The starting design was an 87-residue minibinder that lay with its fourth and fifth helices against the target, a lipoyl-binding domain-containing protein from Eubacteriales.

Target: MEFNYDKFAFRVKEYYLYHQDECWVKQEENGLVTVGITDYMQKTGGDVAFVELLEAGAAVKQGGEMGSMETIKTTMTLVAPVSGVIKEVNGALEDEPQQINQDPYGSGWIYKIEPADLAGAKQALMDAKTYFPLMEEKIKNEMTK

Starting design: NEEEEEREVLRILMEHRDDLKRIAREEGLEDVTEEDLSTRDGMVEFFLARYQTGKRVVLRLLQEKLSDEEALKYIFAFARVMKRARQ

In silico complex, binder last:
Amino acid sequence: MEFNYDKFAFRVKEYYLYHQDECWVKQEENGLVTVGITDYMQKTGGDVAFVELLEAGAAVKQGGEMGSMETIKTTMTLVAPVSGVIKEVNGALEDEPQQINQDPYGSGWIYKIEPADLAGAKQALMDAKTYFPLMEEKIKNEMTK
Amino acid sequence: NEEEEEREVLRILMEHRDDLKRIAREEGLEDVTEEDLSTRDGMVEFFLARYQTGKRVVLRLLQEKLSDEEALKYIFAFARVMKRARQ
């Protein structure tokens, strides 16, 4: 799914889930979820210079902080889209944080999390069809202000 | 190339070490000394021991002196220097 506004294309992955603070969730076959930031967030945040991430084994709560990233424009807080325990951290981001900008839904993944209660977490998550028009509204409001 | 960028970022930091010292103190590295930043190897050791804050200090310096595009290039080069020094 793609929304074009001015010179920019904002992409949404059709089979991911989305949290209101612009993190996505991909369900894995092994019961883990993979999480990262949306294309909207990386485009509006700017180029990532470095990240400050939690370690594997750390617990996170849905809506709580799970790290930060420093962009050329600002410092951005990463918000956990599910509660659970971090099982894996994307080690490539220490050396190549630009993967977040170049491929936010793929190689720009940040954590793999073992969710405490995925079914419960989904009550606060949106599918792509629900998220997409909300993203469009944010983009239009920001550009018409 | 990457090796040239790695040498260049260290040269930039050494050239502006007075500003780097000021920024380091502003970011909470209050006891940084001129001696800490007086040589390439000393500077690398200083930032290895303080890597998370050090990245922010270096990024701020690069943003004060360079364009955004150059600052990104050299913060990535700095990260490569630090990774090599850790090994």
């Amino acid at each position: 799914m793609e929304f074009n506004y001015d010179k920019f294309a904002f992409r949404v992955k059709e089979y991911y889930l989305y949290h209101q603070d612009e993190c996505w969730v991909k369900q894995e076959e092994n019961g883990l979820v993979t999480v990262g930031i949306t294309d909207y967030m990386q485009k509006t945040g700017g180029d990532v210079a470095f990240v400050e991430l939690l370690e594997a084994g750390a617990a996170v709560k849905q809506g709580g902080e799970m790290g930060s990233m420093e962009t050329i424009k600002t410092t951005m807080t990463l918000v956990a889209p599910v509660s659970g325990v971090i099982k894996e951290v994307n080690g490539a981001l220490e050396d190549e944080p630009q993967q977040i900008n170049q491929d936010p839904y793929g190689s720009g993944w940040i954590y793999k999390i073992e969710p405490a209660d995925l079914a419960g977490a989904k009550q606060a998550l949106m599918d792509a069809k629900t998220y997409f028009p909300l993203m469009e509204e944010k983009i239009k409001n920001e550009m018409t202000k | 190339n990457e090796e040239e960028e790695e040498r260049e970022v260290l040269r930039i930091l050494m050239e502006h070490r007075d500003d780097l010292k000021r920024i380091a103190r502003e970011e909470g590295l209050e006891d940084v000394t001129e001696e800490d930043l007086s040589t390439r190897d000393g500077m690398v050791e200083f930032f290895l021991a303080r890597y998370q804050t050090g990245k922010r200090v270096v990024l701020r310096l690069l943003q004060e002196k360079l364009s955004d595009e150059e600052a990104l290039k050299y913060i990535f080069a700095f990260a490569r220097v630090m990774k090599r020094a850790r090994q």

From helix 4, the binder's K55 and L59 rested on target F50, with L59 also reaching A49, while K55 and R56 formed salt bridges with target E94 and E52. From helix 5, L72, I75 and F76 gathered around target A49, and K83 paired with target D95. The binder's Q63, D68 and L72 met the target's loop residue I72.

All structures and all gains or losses in binding described here were computed, and none was checked by experiment. Every substitution was in the binder, and each trial was compared with the reference, the best design up to that point.

## Trial 1: K55H/F76L

K55H/F76L was predicted to weaken binding greatly, and the variant could not be placed on the target with confidence. K55 had joined target F50 and E94, while F76 had covered A49, P97 and Q98. A shorter, mostly neutral histidine and a smaller leucine may have loosened both attachments, but their effects could not be separated.

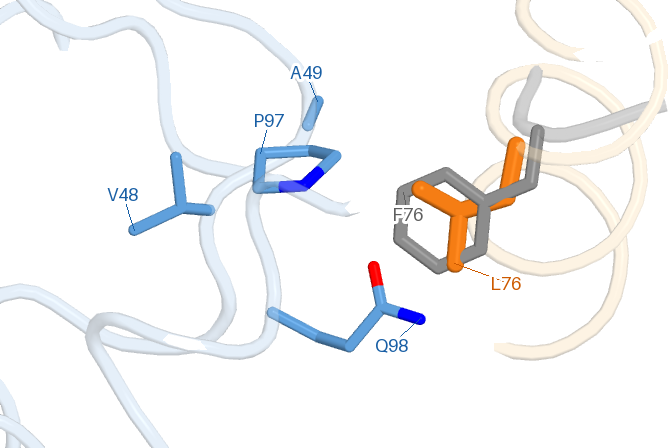
F76L beside target V48, A49, P97 and Q98, with the old side chain gray, the new one orange and target residues blue. In every panel, a dashed line is a polar contact in that particular model; the text follows the consensus of the predictions, so the two can differ.

## Trial 2: Q63H/L72V

Q63H/L72V also ranked far worse and left the binding arrangement uncertain. Q63 had hydrogen-bonded to the backbone of target I72, and the binder's L72 had touched target D47, A49 and I72. Both substitutions thus altered the hold on one loop, where valine may have lacked reach or histidine the geometry for that bond.

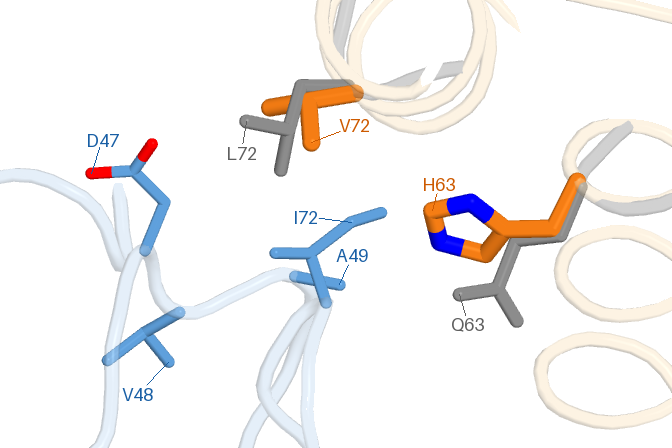
Q63H and L72V, laid onto the earlier design's pose, near target D47, V48, A49 and I72.

## Trial 3: Q63K/F76Y

With Q63K/F76Y, predicted binding was stronger. Lysine preserved glutamine's packing and backbone hydrogen bond at target I72. Tyrosine gave up close contact with target A49 and P97, stayed against Q98 and added a hydrogen bond to the backbone of V48. That bond, which phenylalanine's side chain cannot make, was a plausible source of the gain, though neither substitution was tested alone. Both entered the reference.

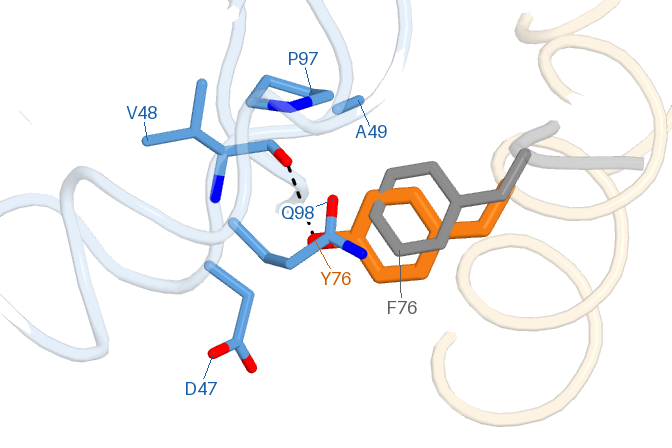
F76Y among target D47, V48, A49, P97 and Q98.

## Trial 4: L59I

L59I alone made a much poorer predicted binder. Isoleucine still lay on target A49 and F50, but the binder's K55 lost its packing on F50, and a new salt bridge from K63 to target E70 did not compensate. Isoleucine branches closer to the backbone than leucine, which suggested that this central position depended on shape as well as hydrophobicity.

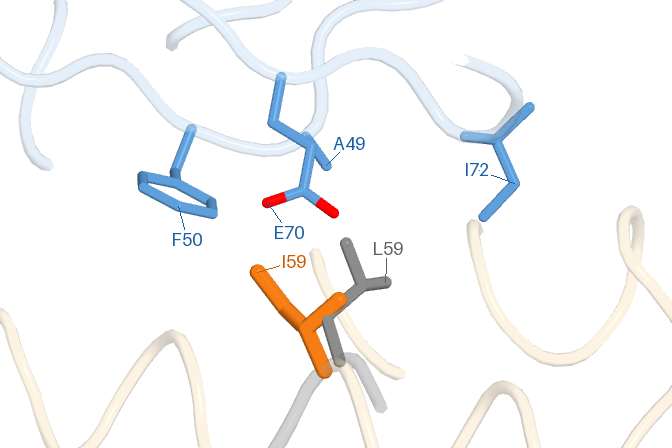
L59I facing target A49, F50, E70 and I72.

## Trial 5: V9M/E27H

V9M/E27H was predicted to improve binding and was carried forward. Both positions lay in helix 1, and neither held a lasting contact with the target before or after. The binder's R56 gained a salt bridge to target E70, but the contacts did not explain how these distant substitutions helped.

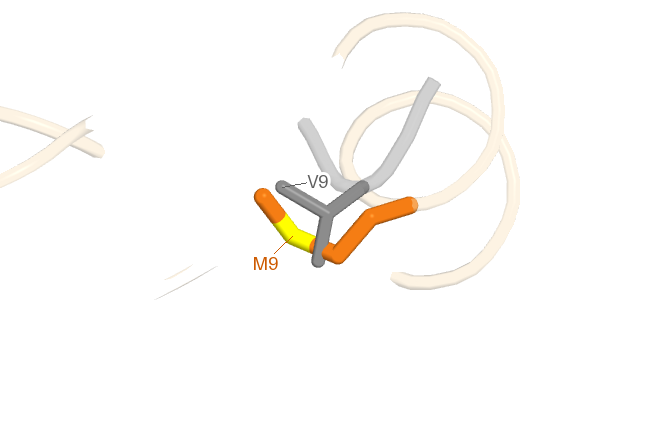
V9M, with no target residue close enough to be drawn.

## Trial 6: A71M/K83W

Predicted binding was much weaker with A71M/K83W. Methionine settled against target I72, which alanine had only grazed, but the binder's K63 lost its backbone hydrogen bond there and D68 lost its packing. Tryptophan stayed against target D95 while forfeiting lysine's salt bridge, which in the reference went to E96. Crowding at the loop, loss of charge beside an acidic patch, or both could have been responsible.

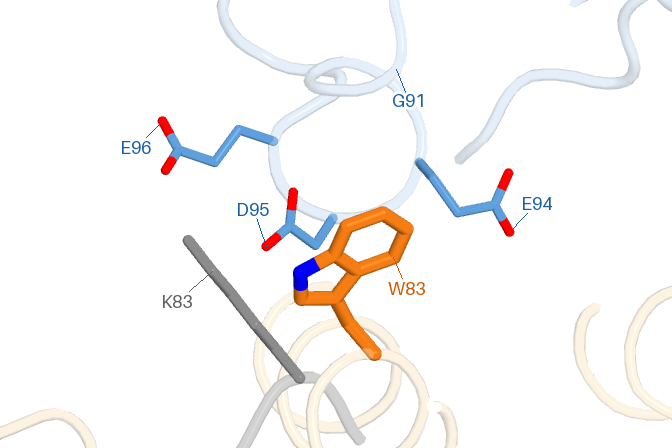
K83W beside target G91, E94, D95 and E96.

## Trial 7: A71R/Y76F

A71R/Y76F ranked far below the reference. Arginine packed against target I72 and hydrogen-bonded to its backbone. Phenylalanine returned to target A49 and P97, giving up the V48 bond and the Q98 contact, and the binder's Y51 lost its hold on target E94 and D95. The extra contacts at the loop apparently could not offset the losses elsewhere.

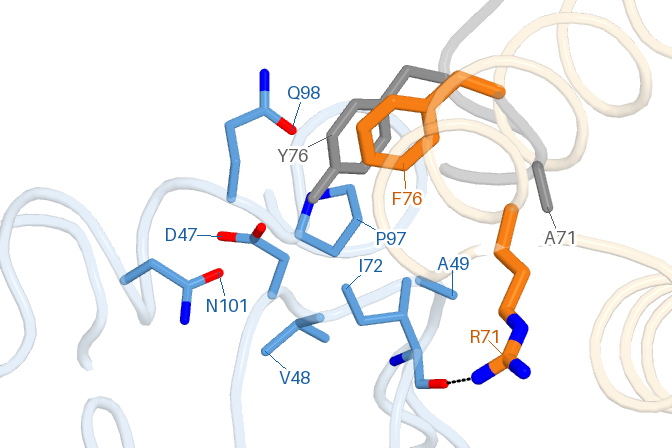
A71R and Y76F with target D47, V48, A49, I72, P97, Q98 and N101.

## Trial 8: I75V

I75V was predicted to impair binding. Valine still touched target A49, and the binder's L72 gained contact with it too. Since alanine offers only a methyl group to pack against, the binder probably had to supply the bulk, and a side chain one carbon smaller may have filled the space less well.

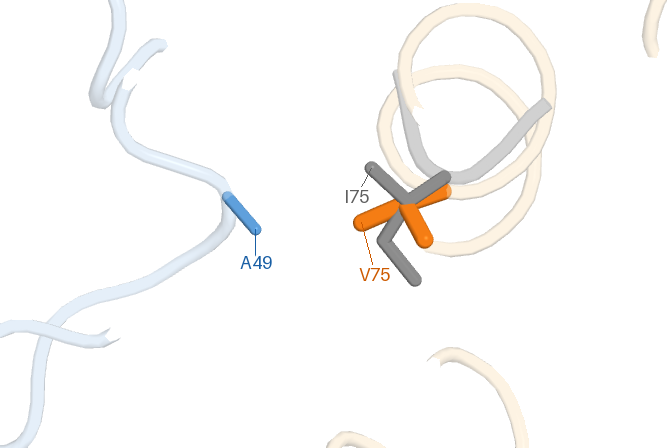
I75V opposite target A49.

## Trial 9: D68Y/L72I

D68Y/L72I gave a poorer predicted binder. Tyrosine, like aspartate, lay against target I72, and the binder's new isoleucine kept leucine's contacts with target D47 and I72. However, K63 no longer packed on that loop, and K55 lost a hydrogen bond to the backbone of target E94. Added bulk or altered branching may have disturbed the fit without gaining a new partner.

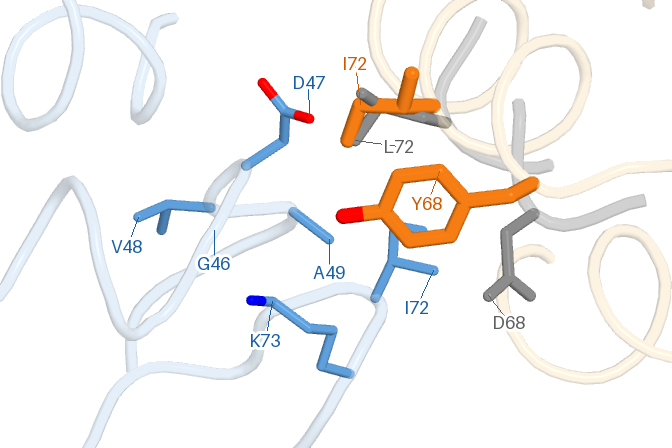
D68Y and L72I near target G46, D47, V48, A49, I72 and K73.

## Trial 10: R56Y/L59M

R56Y/L59M was predicted to weaken binding sharply. Tyrosine lay over target F50, E52 and E70 and hydrogen-bonded to E52, but could not reproduce arginine's salt bridges to the two glutamates. Methionine touched target F50 and E70 instead of A49 and F50, and the binder's I75 also left A49. Both lost charge pairing and poorer coverage of A49 were plausible causes.

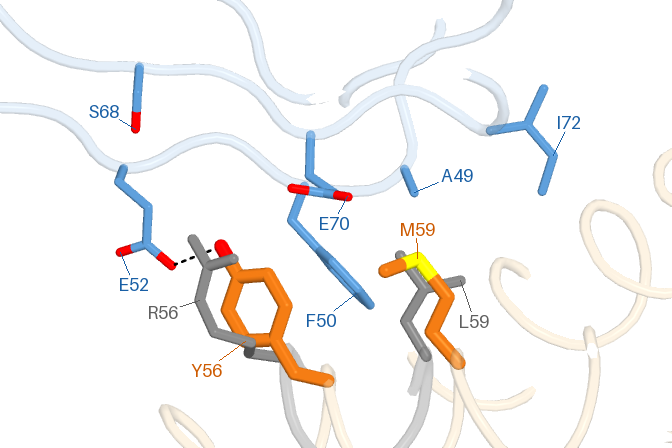
R56Y and L59M over target A49, F50, E52, S68, E70 and I72.

## Trial 11: Y51W/D68Q

Y51W/D68Q ranked worse. Tryptophan stayed against target E94 and hydrogen-bonded to it, replacing tyrosine's bond to D95, while glutamine kept aspartate's contact with target I72. The binder's A79 lost contact with target D95, and K83 its salt bridge to E96. The larger ring may have unsettled this acidic edge, although its effect was not isolated.

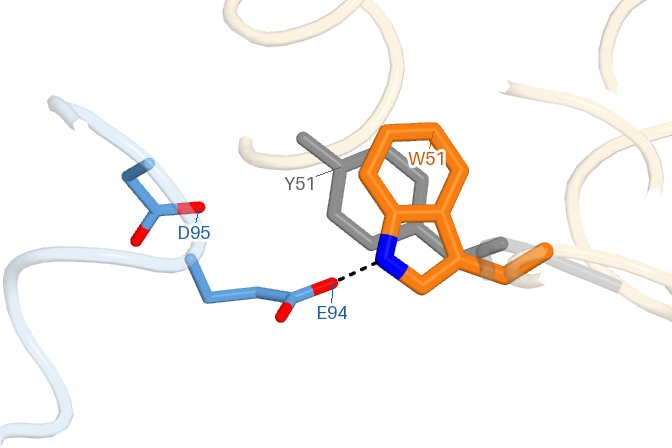
Y51W beside target E94 and D95.

## Trial 12: R56L/K63A

For R56L/K63A, predicted binding was far weaker. Leucine packed on target F50 and E70 but made neither of arginine's salt bridges. Alanine scarcely reached target I72 and could not supply lysine's hydrogen bond. The binder's R60 took up a salt bridge with target E70, seemingly too little to replace two long, charged side chains.

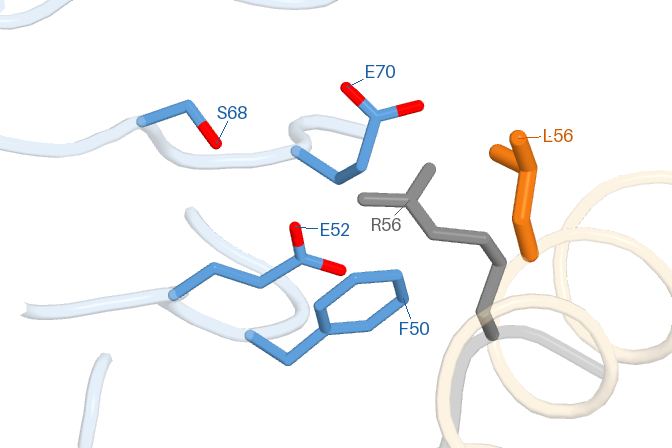
R56L facing target F50, E52, S68 and E70.

## Trial 13: Y76F/A79G

Y76F/A79G was a much poorer predicted binder. Phenylalanine again exchanged the hydrogen bond to target V48 and the packing on Q98 for contact with A49 and P97. Glycine lost alanine's contact with target D95 and, being flexible, may also have destabilized helix 5. The result fitted a role for the tyrosine hydroxyl without establishing it.

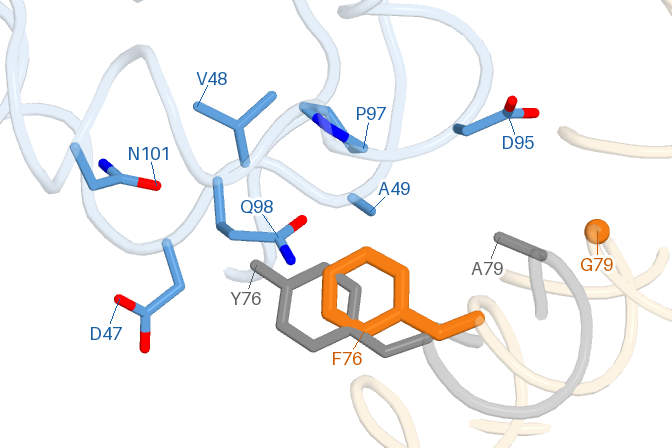
Y76F and A79G with target D47, V48, A49, D95, P97, Q98 and N101.

## Trial 14: R56F/L72P

R56F/L72P was predicted to impair binding severely. Phenylalanine lay against target E52 and E70 with no charge to complement them, and arginine's contact with F50 disappeared. Proline still touched target D47 and I72, but it lacks a backbone NH and may have distorted helix 5. Either change could have accounted for the decline.

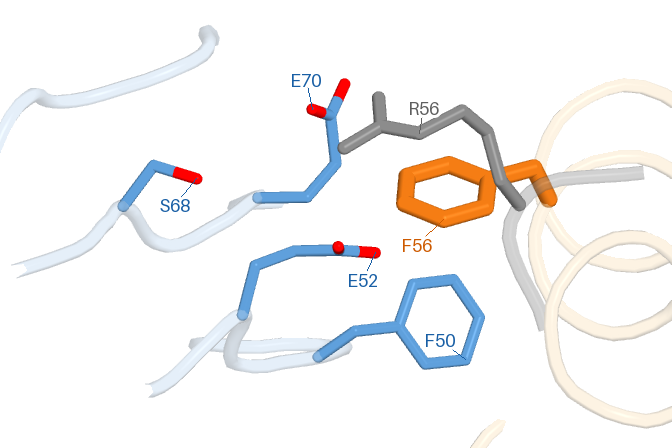
R56F near target F50, E52, S68 and E70.

## Trial 15: R7E/Q52N

R7E/Q52N left predicted binding about the same, and the reference was retained. Position 7 in helix 1 had no persistent target contact with either charge. Q52 had only brushed target V51, E52 and E94, and asparagine brushed E52 alone. The binder's Y51 and K55 lost their hydrogen bonds to target D95 and E94 as other contacts formed, suggesting that these bonds were replaceable.

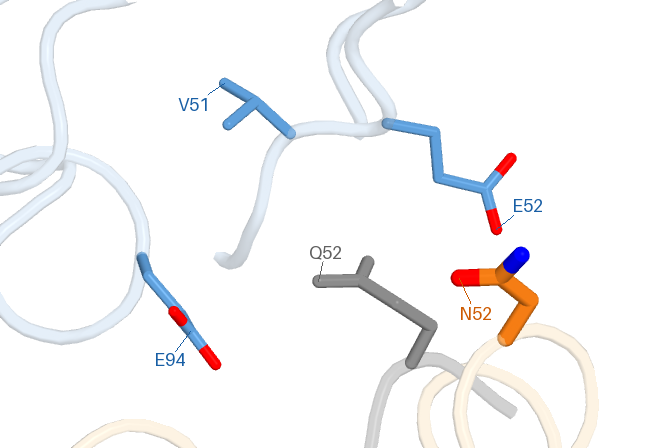
Q52N beside target V51, E52 and E94.

## Trial 16: A79K

With A79K alone, the design ranked far worse. Alanine had sat against target D95, whereas lysine reached to the backbone of A49 and formed a hydrogen bond. The binder's Y51 came away from target E94 and D95, although K55 and K83 gained salt bridges there. Despite the nearby acids, this position seemed to have little room for a long, charged side chain.

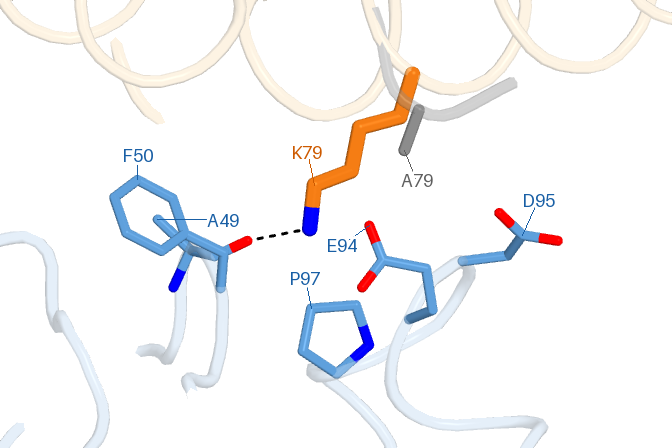
A79K among target A49, F50, E94, D95 and P97.

## Trial 17: Y51F/K83F

Y51F/K83F led to much weaker predicted binding. Without its hydroxyl, the ring at binder position 51 lost the hydrogen bond to target D95 and hardly met E94. Phenylalanine at 83 kept neither lysine's packing on D95 nor its salt bridge to E96, and the binder's A79 and R86 also lost their D95 contacts. Nonpolar rings appeared poorly suited to this row of carboxylates.

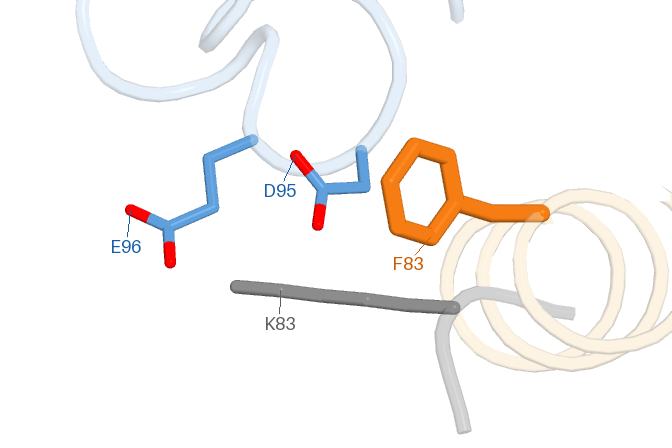
K83F near target D95 and E96.

## Trial 18: Y76W

Y76W was predicted to strengthen binding and became the reference. Tryptophan kept the hydrogen bond to the backbone of target V48, presumably through its indole NH, and packed on P97 as well as Q98. It thus seemed to unite tyrosine's bond with phenylalanine's cover of the proline. Elsewhere, the binder's L59 gained contact with target E70 and L72 with A49, while Y51 lost its bond to D95.

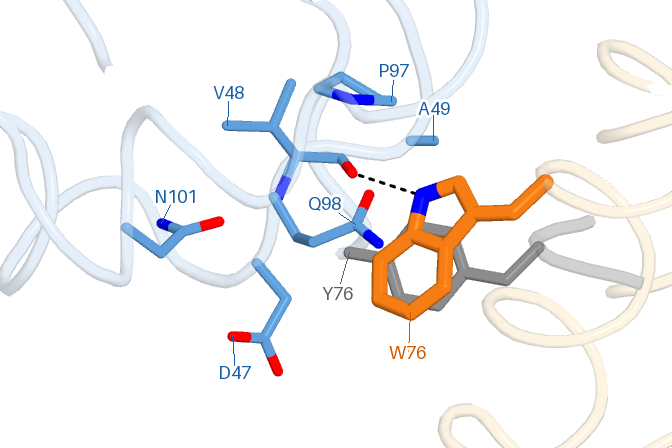
Y76W among target D47, V48, A49, P97, Q98 and N101.

## The final design

The best design came from trial 18 and differed from the start by V9M/E27H/Q63K/F76W. It was a far better predicted binder, with a confidently modelled interface.

Final design: NEEEEEREMLRILMEHRDDLKRIAREHGLEDVTEEDLSTRDGMVEFFLARYQTGKRVVLRLLKEKLSDEEALKYIWAFARVMKRARQ

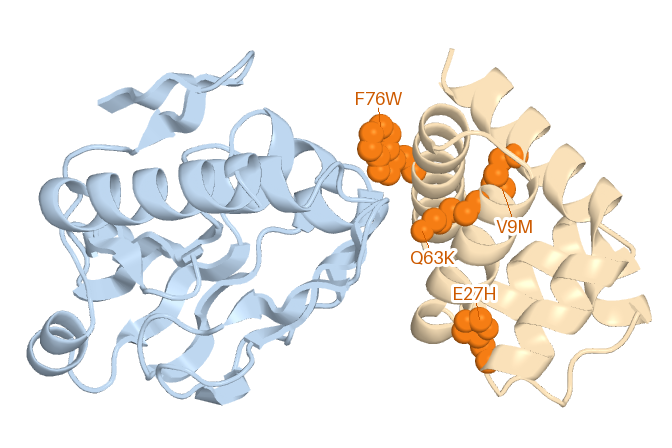
The final complex, with the target pale blue, the binder pale orange and the side chains that differ from the start as orange spheres.

## What the target wanted

The predictions favored a closely fitted hydrophobic center over target A49 and F50, supplied by the binder's L59, L72 and I75. Leucine outranked isoleucine at 59, and isoleucine outranked valine at 75. At 76 they favored an aromatic hydrogen-bond donor, best of all tryptophan, which reached the backbone of target V48 while covering P97 and Q98. At 79, a small alanine was preferred to lysine.

Around this center, they favored long, positively charged side chains: R56 between target E52 and E70, K55 across F50 and bonded to the V51 backbone, K63 bonded to the I72 backbone, and K83 and R86 beside D95 and E94. Support here was less direct, since substitutions at 55, 56, 63 and 83 always came with a second change, and 86 was never varied.

With the same caveat about paired changes, the predictions argued against uncharged residues at binder positions 56 and 83, bulk at 71, replacing L72 or Y51, and proline or glycine in helix 5. A new hydrogen bond or salt bridge did not by itself improve predicted binding, and the favored designs preserved the fit of the surrounding side chains.